Designing a minibinder against a Spirosoma gamma-glutamylcyclotransferase family protein

A tyrosine, one of an adjacent pair on a helix, stands out in this aromatic-rich site on a gamma-glutamylcyclotransferase family protein from Spirosoma. Our binder is a helical protein of 92 residues. All structures and binding effects here are predicted by computer, and none is measured.

Target sequence: MTHNPDFLIVYGTLRPPFDNTFSQYLRQRGRCVGDGSFAGQVFDMGSYPGAIYQENCPTRVCGTVFDISNQKAAILTYLDYYEGVGDQFEKPTEYIRSVVPVHFNDIVENCWVYLYNLPIDDKPLIESGDYAQHISVPFKWSA

Starting binder: MEREYESEEERREYLEELFEKNVGNPPFMRLVLKLLKKLGGNPSREEVIEAFLEVAAIALELSELEKEVMREIAEENFDELLEALEEAAKNR

Computed backbone of the complex, before any changes:
């Protein structure tokens, strides 16, 4: 289970405050279990974020955790495509799918995550670790 | 998750709304661009439409009928599709 977890953390445009085709897919197929974080840094790529995992990093990347156990293979296949992970895409890919320890609901569990896989040297750091906060996307308040 | 429509007109109107929403969605168009870059430098009109349809069929879970209607929409609105791809290419 350590290498094939039942949880996914998303830290960018797949999070619930964002309302696009792909975030809707994840909300419909997975179960949101709350917000969480992992050790690392997140950077502004222009109109989307990219995060790195750093085991001993004092800063954290904020995200939303989904339980994907019910449709894990289908969800990961779909999201791999969305994130440009797979042999049909030019290598090196912009993201890779990895497993990292995530803190949520007062526990630590391994989660799937899409980590940035290209150079970040000239990308602005998001010091808060929270992409949704960084761009000030309002929470959905419709009834 | 198959959609049901009351008429062919309703189906087309809905798919036109999906086209506009997703062509105006930078993450969607960047994915189309990534597929096209694997093919080489100068994709043909048909290659652009096929890459768009591949992404749309998967992302929007289109039936085969919906995909063929979406093809017609993309062909009729190719200039808009191409403009969106050019915009996505600027955001390196």
């Amino acid at each position: 289970m350590t290498h094939n977890p039942d949880f996914l953390i998303v830290y960018g445009t797949l999070r619930p405050p964002f309302d696009n085709t792909f975030s809707q897919y994840l909300r419909q197929r997975g179960r949101c279990v709350g917000d969480g974080s992992f050790a690392g840094q997140v950077f502004d790529m222009g109109s989307y974020p990219g995060a790195i995992y750093q085991e001993n990093c004092p800063t954290r990347v904020c995200g939303t955790v989904f339980d994907i156990s019910n449709q894990k293979a289908a969800i990961l296949t779909y999201l791999d495509y969305y994130e440009g992970v797979g042999d049909q895409f030019e290598k090196p890919t912009e993201y890779i799918r990895s497993v990292v320890p995530v803190h949520f609901n007062d526990i630590v569990e391994n989660c799937w995550v899409y980590l940035y896989n290209l150079p970040i040297d000239d990308k602005p750091l998001i010091e808060s670790g929270d992409y949704a906060q960084h761009i000030s996307v309002p929470f959905k308040w419709s009834a | 998750m198959e959609r049901e429509y009351e008429s062919e007109e309703e189906r087309r109107e809905y798919l036109e709304e999906l086209f506009e929403k997703n062509v105006g969605n930078p993450p969607f168009m960047r994915l189309v661009l990534k597929l096209l870059k694997k093919l080489g430098g100068n994709p043909s009109r048909e290659e652009v439409i096929e890459a768009f349809l591949e992404v749309a069929a998967i992302a929007l879970e289109l039936s085969e009928l919906e995909k063929e209607v979406m093809r017609e929409i993309a062909e009729e609105n190719f200039d808009e599709l191409l403009e969106a791809l050019e915009e996505a290419a600027k955001n390196r």

That tyrosine is the target's Y81, met at the start by the binder's L31, E54 and I58. Each design alters the best one so far, called the template. Changes always refer to binder residues.

1. What does L31V, a smaller hydrophobic side chain in helix 2, do? Result: it is predicted to boost binding. Leucine lies against the target's Y81 and F89, whereas valine lies against Y81 and Y82. The shorter, branched side chain may fit the tyrosine pair more snugly. V31 enters the template.

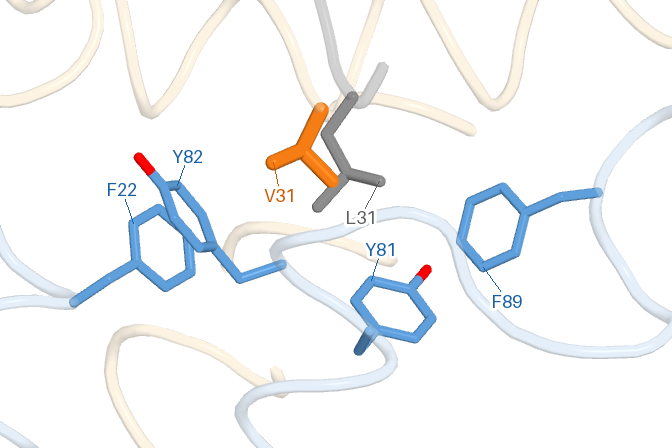
L31V beside target residues F22, Y81, Y82 and F89, with the old side chain gray, the new one orange and the target's residues blue. Dashes in these pictures mark polar contacts in a single prediction; some don't hold up in repeat predictions, and the text doesn't count them.

2. What if K37G removes a side chain from helix 2? Result: the change is predicted to be neutral. Lysine only grazes the target's E90, as does glycine, so there seems to be little interaction to lose. The template keeps K37.

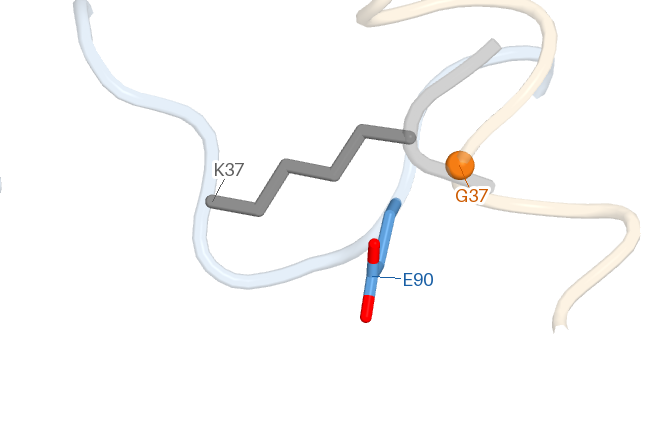
K37G near the target's E90.

3. How does an aromatic ring fare in helix 1, with K21F? Result: this design scores above the template. Lysine brushes the target's Q24, and phenylalanine brushes D19, T21 and Q24. Elsewhere, the binder's N91 gains a backbone hydrogen bond to the target's S47. The ring may cover this edge of the site better, though such light contacts do not clearly explain the gain. F21 is carried forward.

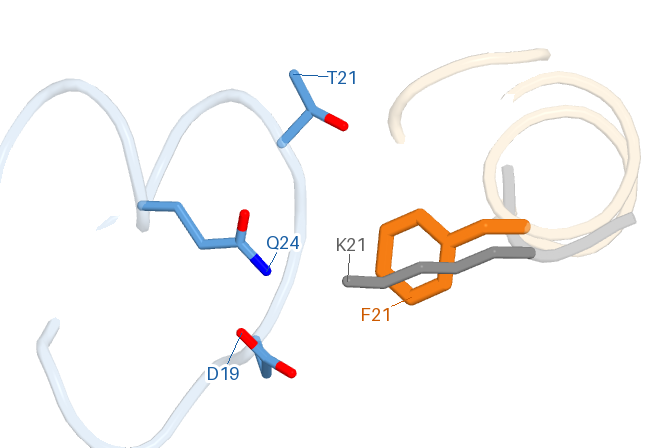
K21F with the target's D19, T21 and Q24.

4. What follows from E54K/E61K, reversing charges in helix 3 and the loop after it? Result: the pair is predicted to diminish binding greatly. In the template, E54 hydrogen-bonds to the target's Y81 and E61 forms a salt bridge with its R29. The variant cannot be placed reliably on the target. Lysine cannot accept a hydrogen bond as glutamate does, and may be repelled by R29, but we cannot apportion the loss. Both glutamates stay.

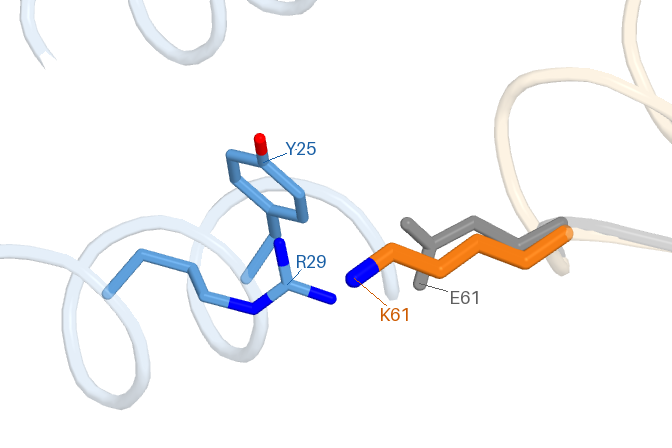
E61K near the target's Y25 and R29, with the variant laid onto the template's pose.

5. What happens when F28K trades a ring for a charge in helix 2? Result: the design scores far below the template. F28 rests against the target's F22, while with lysine no dependable binding arrangement emerges. A flexible, charged side chain is probably a poor substitute for ring-to-ring packing. F28 remains.

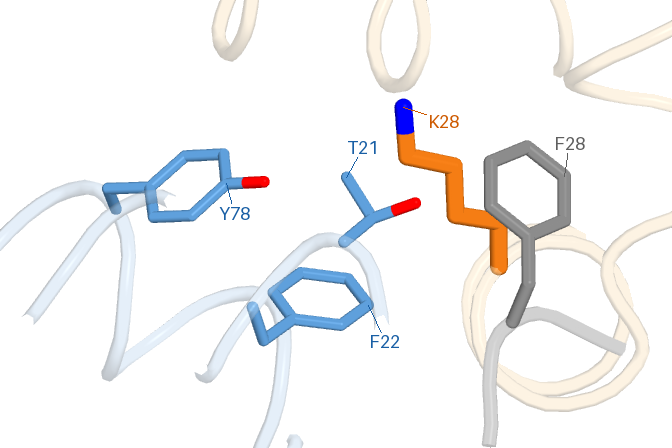
F28K among the target's T21, F22 and Y78.

6. And V31E, placing an acid in the same helix? Result: it is predicted to be strongly deleterious. In the current template, valine nestles among the target's F22, Y81, Y82 and F89. With glutamate, the binder's placement becomes uncertain, plausibly because burying a carboxylate among these rings strips away its water without compensation. We keep V31.

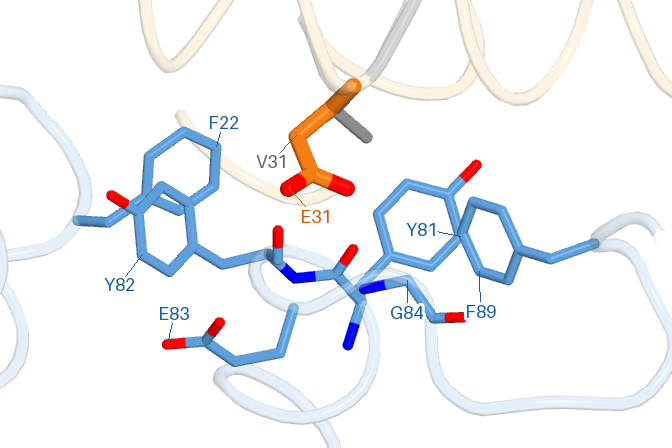
V31E, overlaid on the template's pose, with the target's F22, Y81, Y82, E83, G84 and F89.

7. What comes of K34R, exchanging one basic residue for another in helix 2? Result: a large boost in binding is predicted. Lysine lies along the target's F89 and E94, forming a salt bridge with the latter. Arginine instead hydrogen-bonds to the backbone of Y81 and Y82 and lies against G84 and F89. Its flat guanidinium group can donate hydrogen bonds in several directions, which likely suits the carbonyls at this helix end. The binder's R30 also gains a hydrogen bond to the target's Y82, although K38 and N91 lose contacts. R34 joins the template.

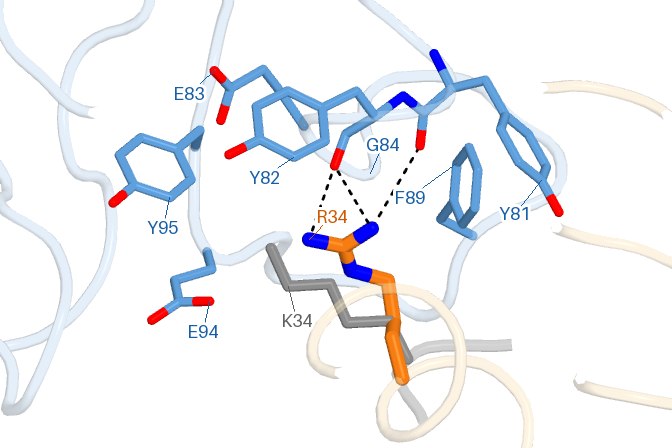
K34R with the target's Y81, Y82, E83, G84, F89, E94 and Y95.

8. How does F21K/N25D fare, in helix 1 and the following loop? Result: it scores well below the template, a large drop. By now the binder's F21 rests on the target's D19 and N20, while its N25 touches N20 and hydrogen-bonds to the D19 backbone. Lysine merely skims Q24, aspartate skims N20 and T21, and the binder's P27 leaves the target's T13. The hold on this loop appears to loosen, through either change or both. Neither is kept.

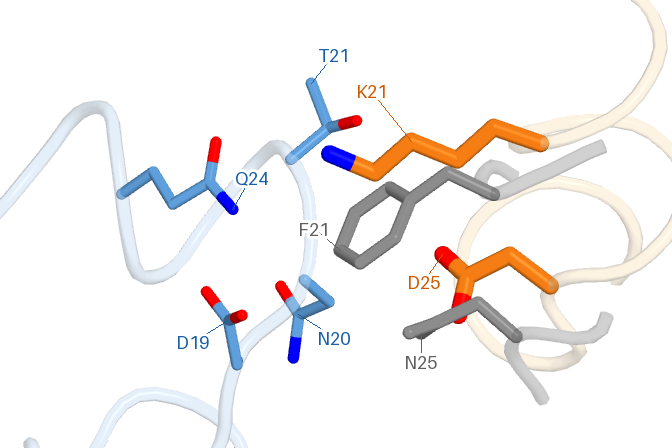
F21K/N25D beside the target's D19, N20, T21 and Q24.

9. What does N25D do alone? Result: it is predicted to diminish binding, though less than the pair does. Aspartate lacks asparagine's amide donor, and the hydrogen bond to the target's D19 backbone disappears, leaving only a faint touch on N20. The binder's F21, P27 and R30 also lose contacts. The milder drop suggests that F21K adds a cost in the previous design. N25 stays.

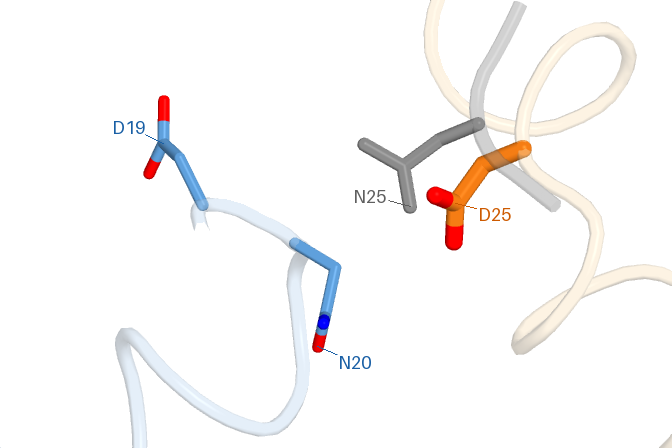
N25D next to the target's D19 and N20.

10. What about arginine in helix 1, with F21R? Result: the predicted effect is severely deleterious. Phenylalanine covers the target's D19 and N20, but arginine finds no lasting partner, despite the nearby acid. The binder's N25 also lets go of this loop, and P27 leaves T13. As with lysine, a mobile, charged side chain seems unable to replace the ring's flat surface. The template retains F21.

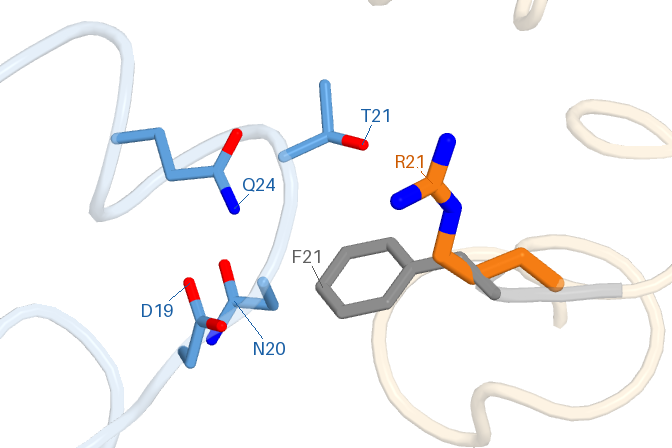
F21R with the target's D19, N20, T21 and Q24.

11. What do we expect from M29Q/L82K, making helices 2 and 4 more polar? Result: together they are predicted to be beneficial. Neither position keeps steady contact with the target, before or after, although the binder's E61 now settles against the target's Y25. The contacts do not account for the gain, and neither change can be credited alone. Both pass into the template.

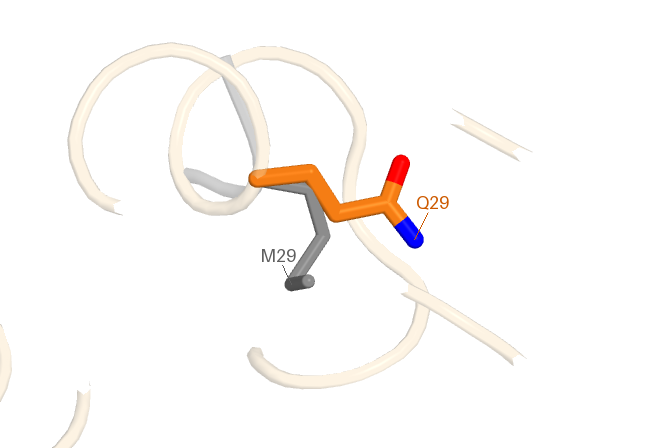
M29Q, with no target residue close enough to be drawn.

12. What is the effect of P27W, a bulky ring early in helix 2? Result: predicted binding is sharply diminished. Tryptophan meets the same target residues as proline: T13, N20 and Y82. However, the binder's F21 loses D19, and N25 loses its hold on D19 and N20, while R34 and L35 gain contacts elsewhere. The larger ring may push the binder away from that loop, or proline's rigidity may be missed. P27 stays.

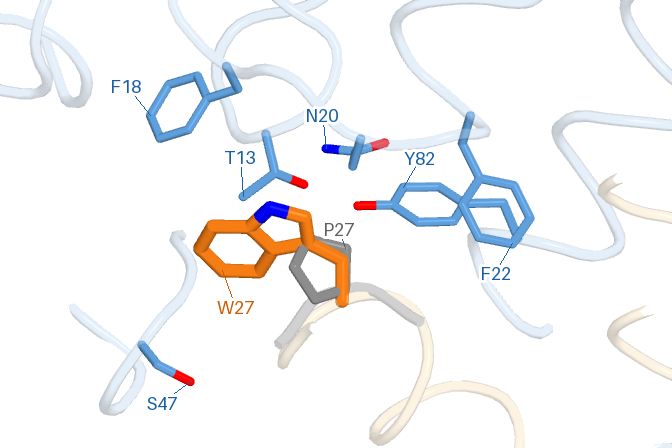
P27W surrounded by the target's T13, F18, N20, F22, S47 and Y82.

13. How does N25D behave now that the template carries Q29 and K82? Result: it scores about level with the template. Aspartate again gives up the hydrogen bond to the target's D19 backbone, only brushing D19 and N20, and the binder's K38 loses its bond to the Q88 backbone. Unlike in design 9, F21, P27 and R30 keep their contacts, so the cost may depend on the surrounding sequence. We retain N25.

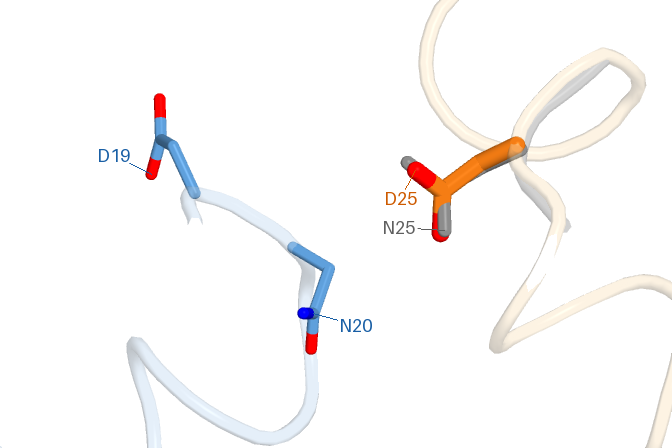
N25D alongside the target's D19 and N20.

14. What does A59P/R92L do, in helix 3 and at the binder's C-terminus? Result: this design scores far below the template. A59 touches the target's F22 and makes a backbone hydrogen bond to Y78. Proline contacts T21, F22 and Y78 but loses that bond, and may distort the helix. R92 lies against and hydrogen-bonds to the target's Y48, which leucine hardly reaches. The binder's R34 also loses its bond to the Y81 backbone. Either change could be responsible, and both are dropped.

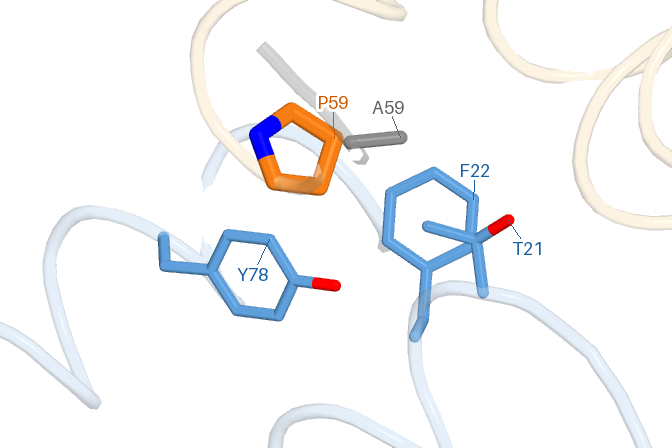
A59P with the target's T21, F22 and Y78.

15. How does F28L, an aliphatic replacement in helix 2, compare? Result: it is predicted to be highly deleterious. Where phenylalanine presses on the target's F22, leucine only grazes it. The binder's V31 also loses F22, N25 loses its hydrogen bond to D19, and P27 trades T13 for F22. Taken with F28K, this suggests that the ring's size and shape matter beyond hydrophobicity. F28 is retained.

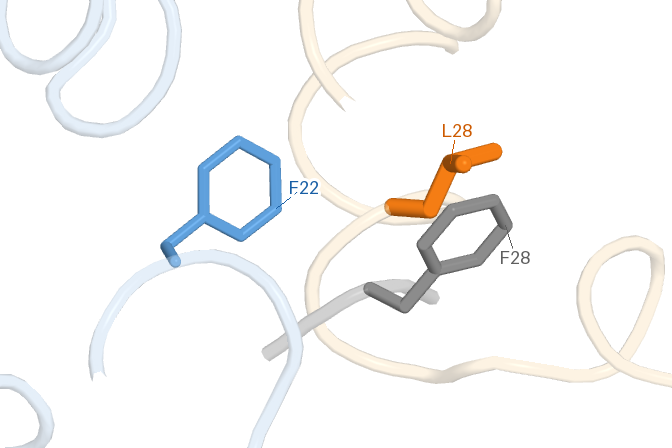
F28L facing the target's F22.

16. What happens when E61M removes a charge from the loop after helix 3? Result: the prediction is neutral. Glutamate lies against the target's Y25 and forms a salt bridge with R29, while methionine rests on both. The binder's K38 again loses its bond to the Q88 backbone. Added packing may offset the missing salt bridge, which thus appears dispensable. The template keeps E61.

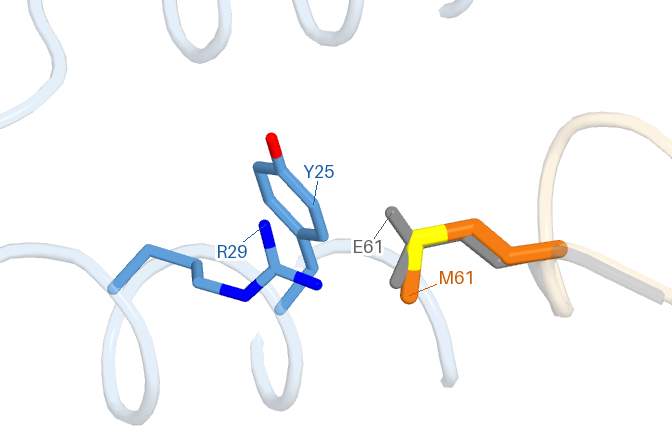
E61M beside the target's Y25 and R29.

The best overall is design 11, carrying K21F/M29Q/L31V/K34R/L82K. It scores far above the starting binder, and its interface is predicted with confidence.

Final binder: MEREYESEEERREYLEELFEFNVGNPPFQRVVLRLLKKLGGNPSREEVIEAFLEVAAIALELSELEKEVMREIAEENFDELKEALEEAAKNR

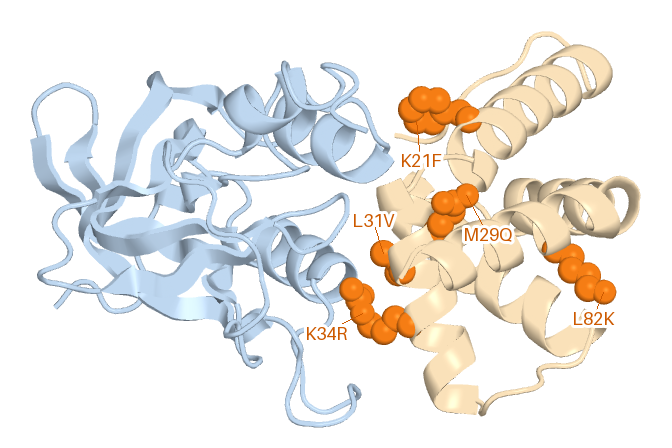
The whole final complex, with the target pale blue, the binder pale orange and side chains that differ from the start as orange spheres.

What does this target want? The predictions favor a binder whose helix 2 fits the aromatic patch: phenylalanine at 28 against the target's F22, compact valine at 31 among F22, Y81 and Y82, and arginine at 34 bonding to the backbone of that tyrosine pair. On the target's T13, D19 and N20, they favor the binder's F21 and P27, with N25 as the safer choice over aspartate. The binder's E54, A59 and R92 hydrogen-bond to the target's Y81, Y78 and Y48 respectively and are worth keeping, though each is tested only in a paired change. Q29 and K82 help as a pair, while position 37 tolerates glycine and 61 tolerates methionine.

The predictions disfavor positive charge at binder positions 21 and 28, leucine at 28, an acid at 31, tryptophan at 27, and the pairs E54K/E61K and A59P/R92L. They also give little reason to chase a salt bridge from position 34 to the target's E94, since it reappears in several designs that score below their templates.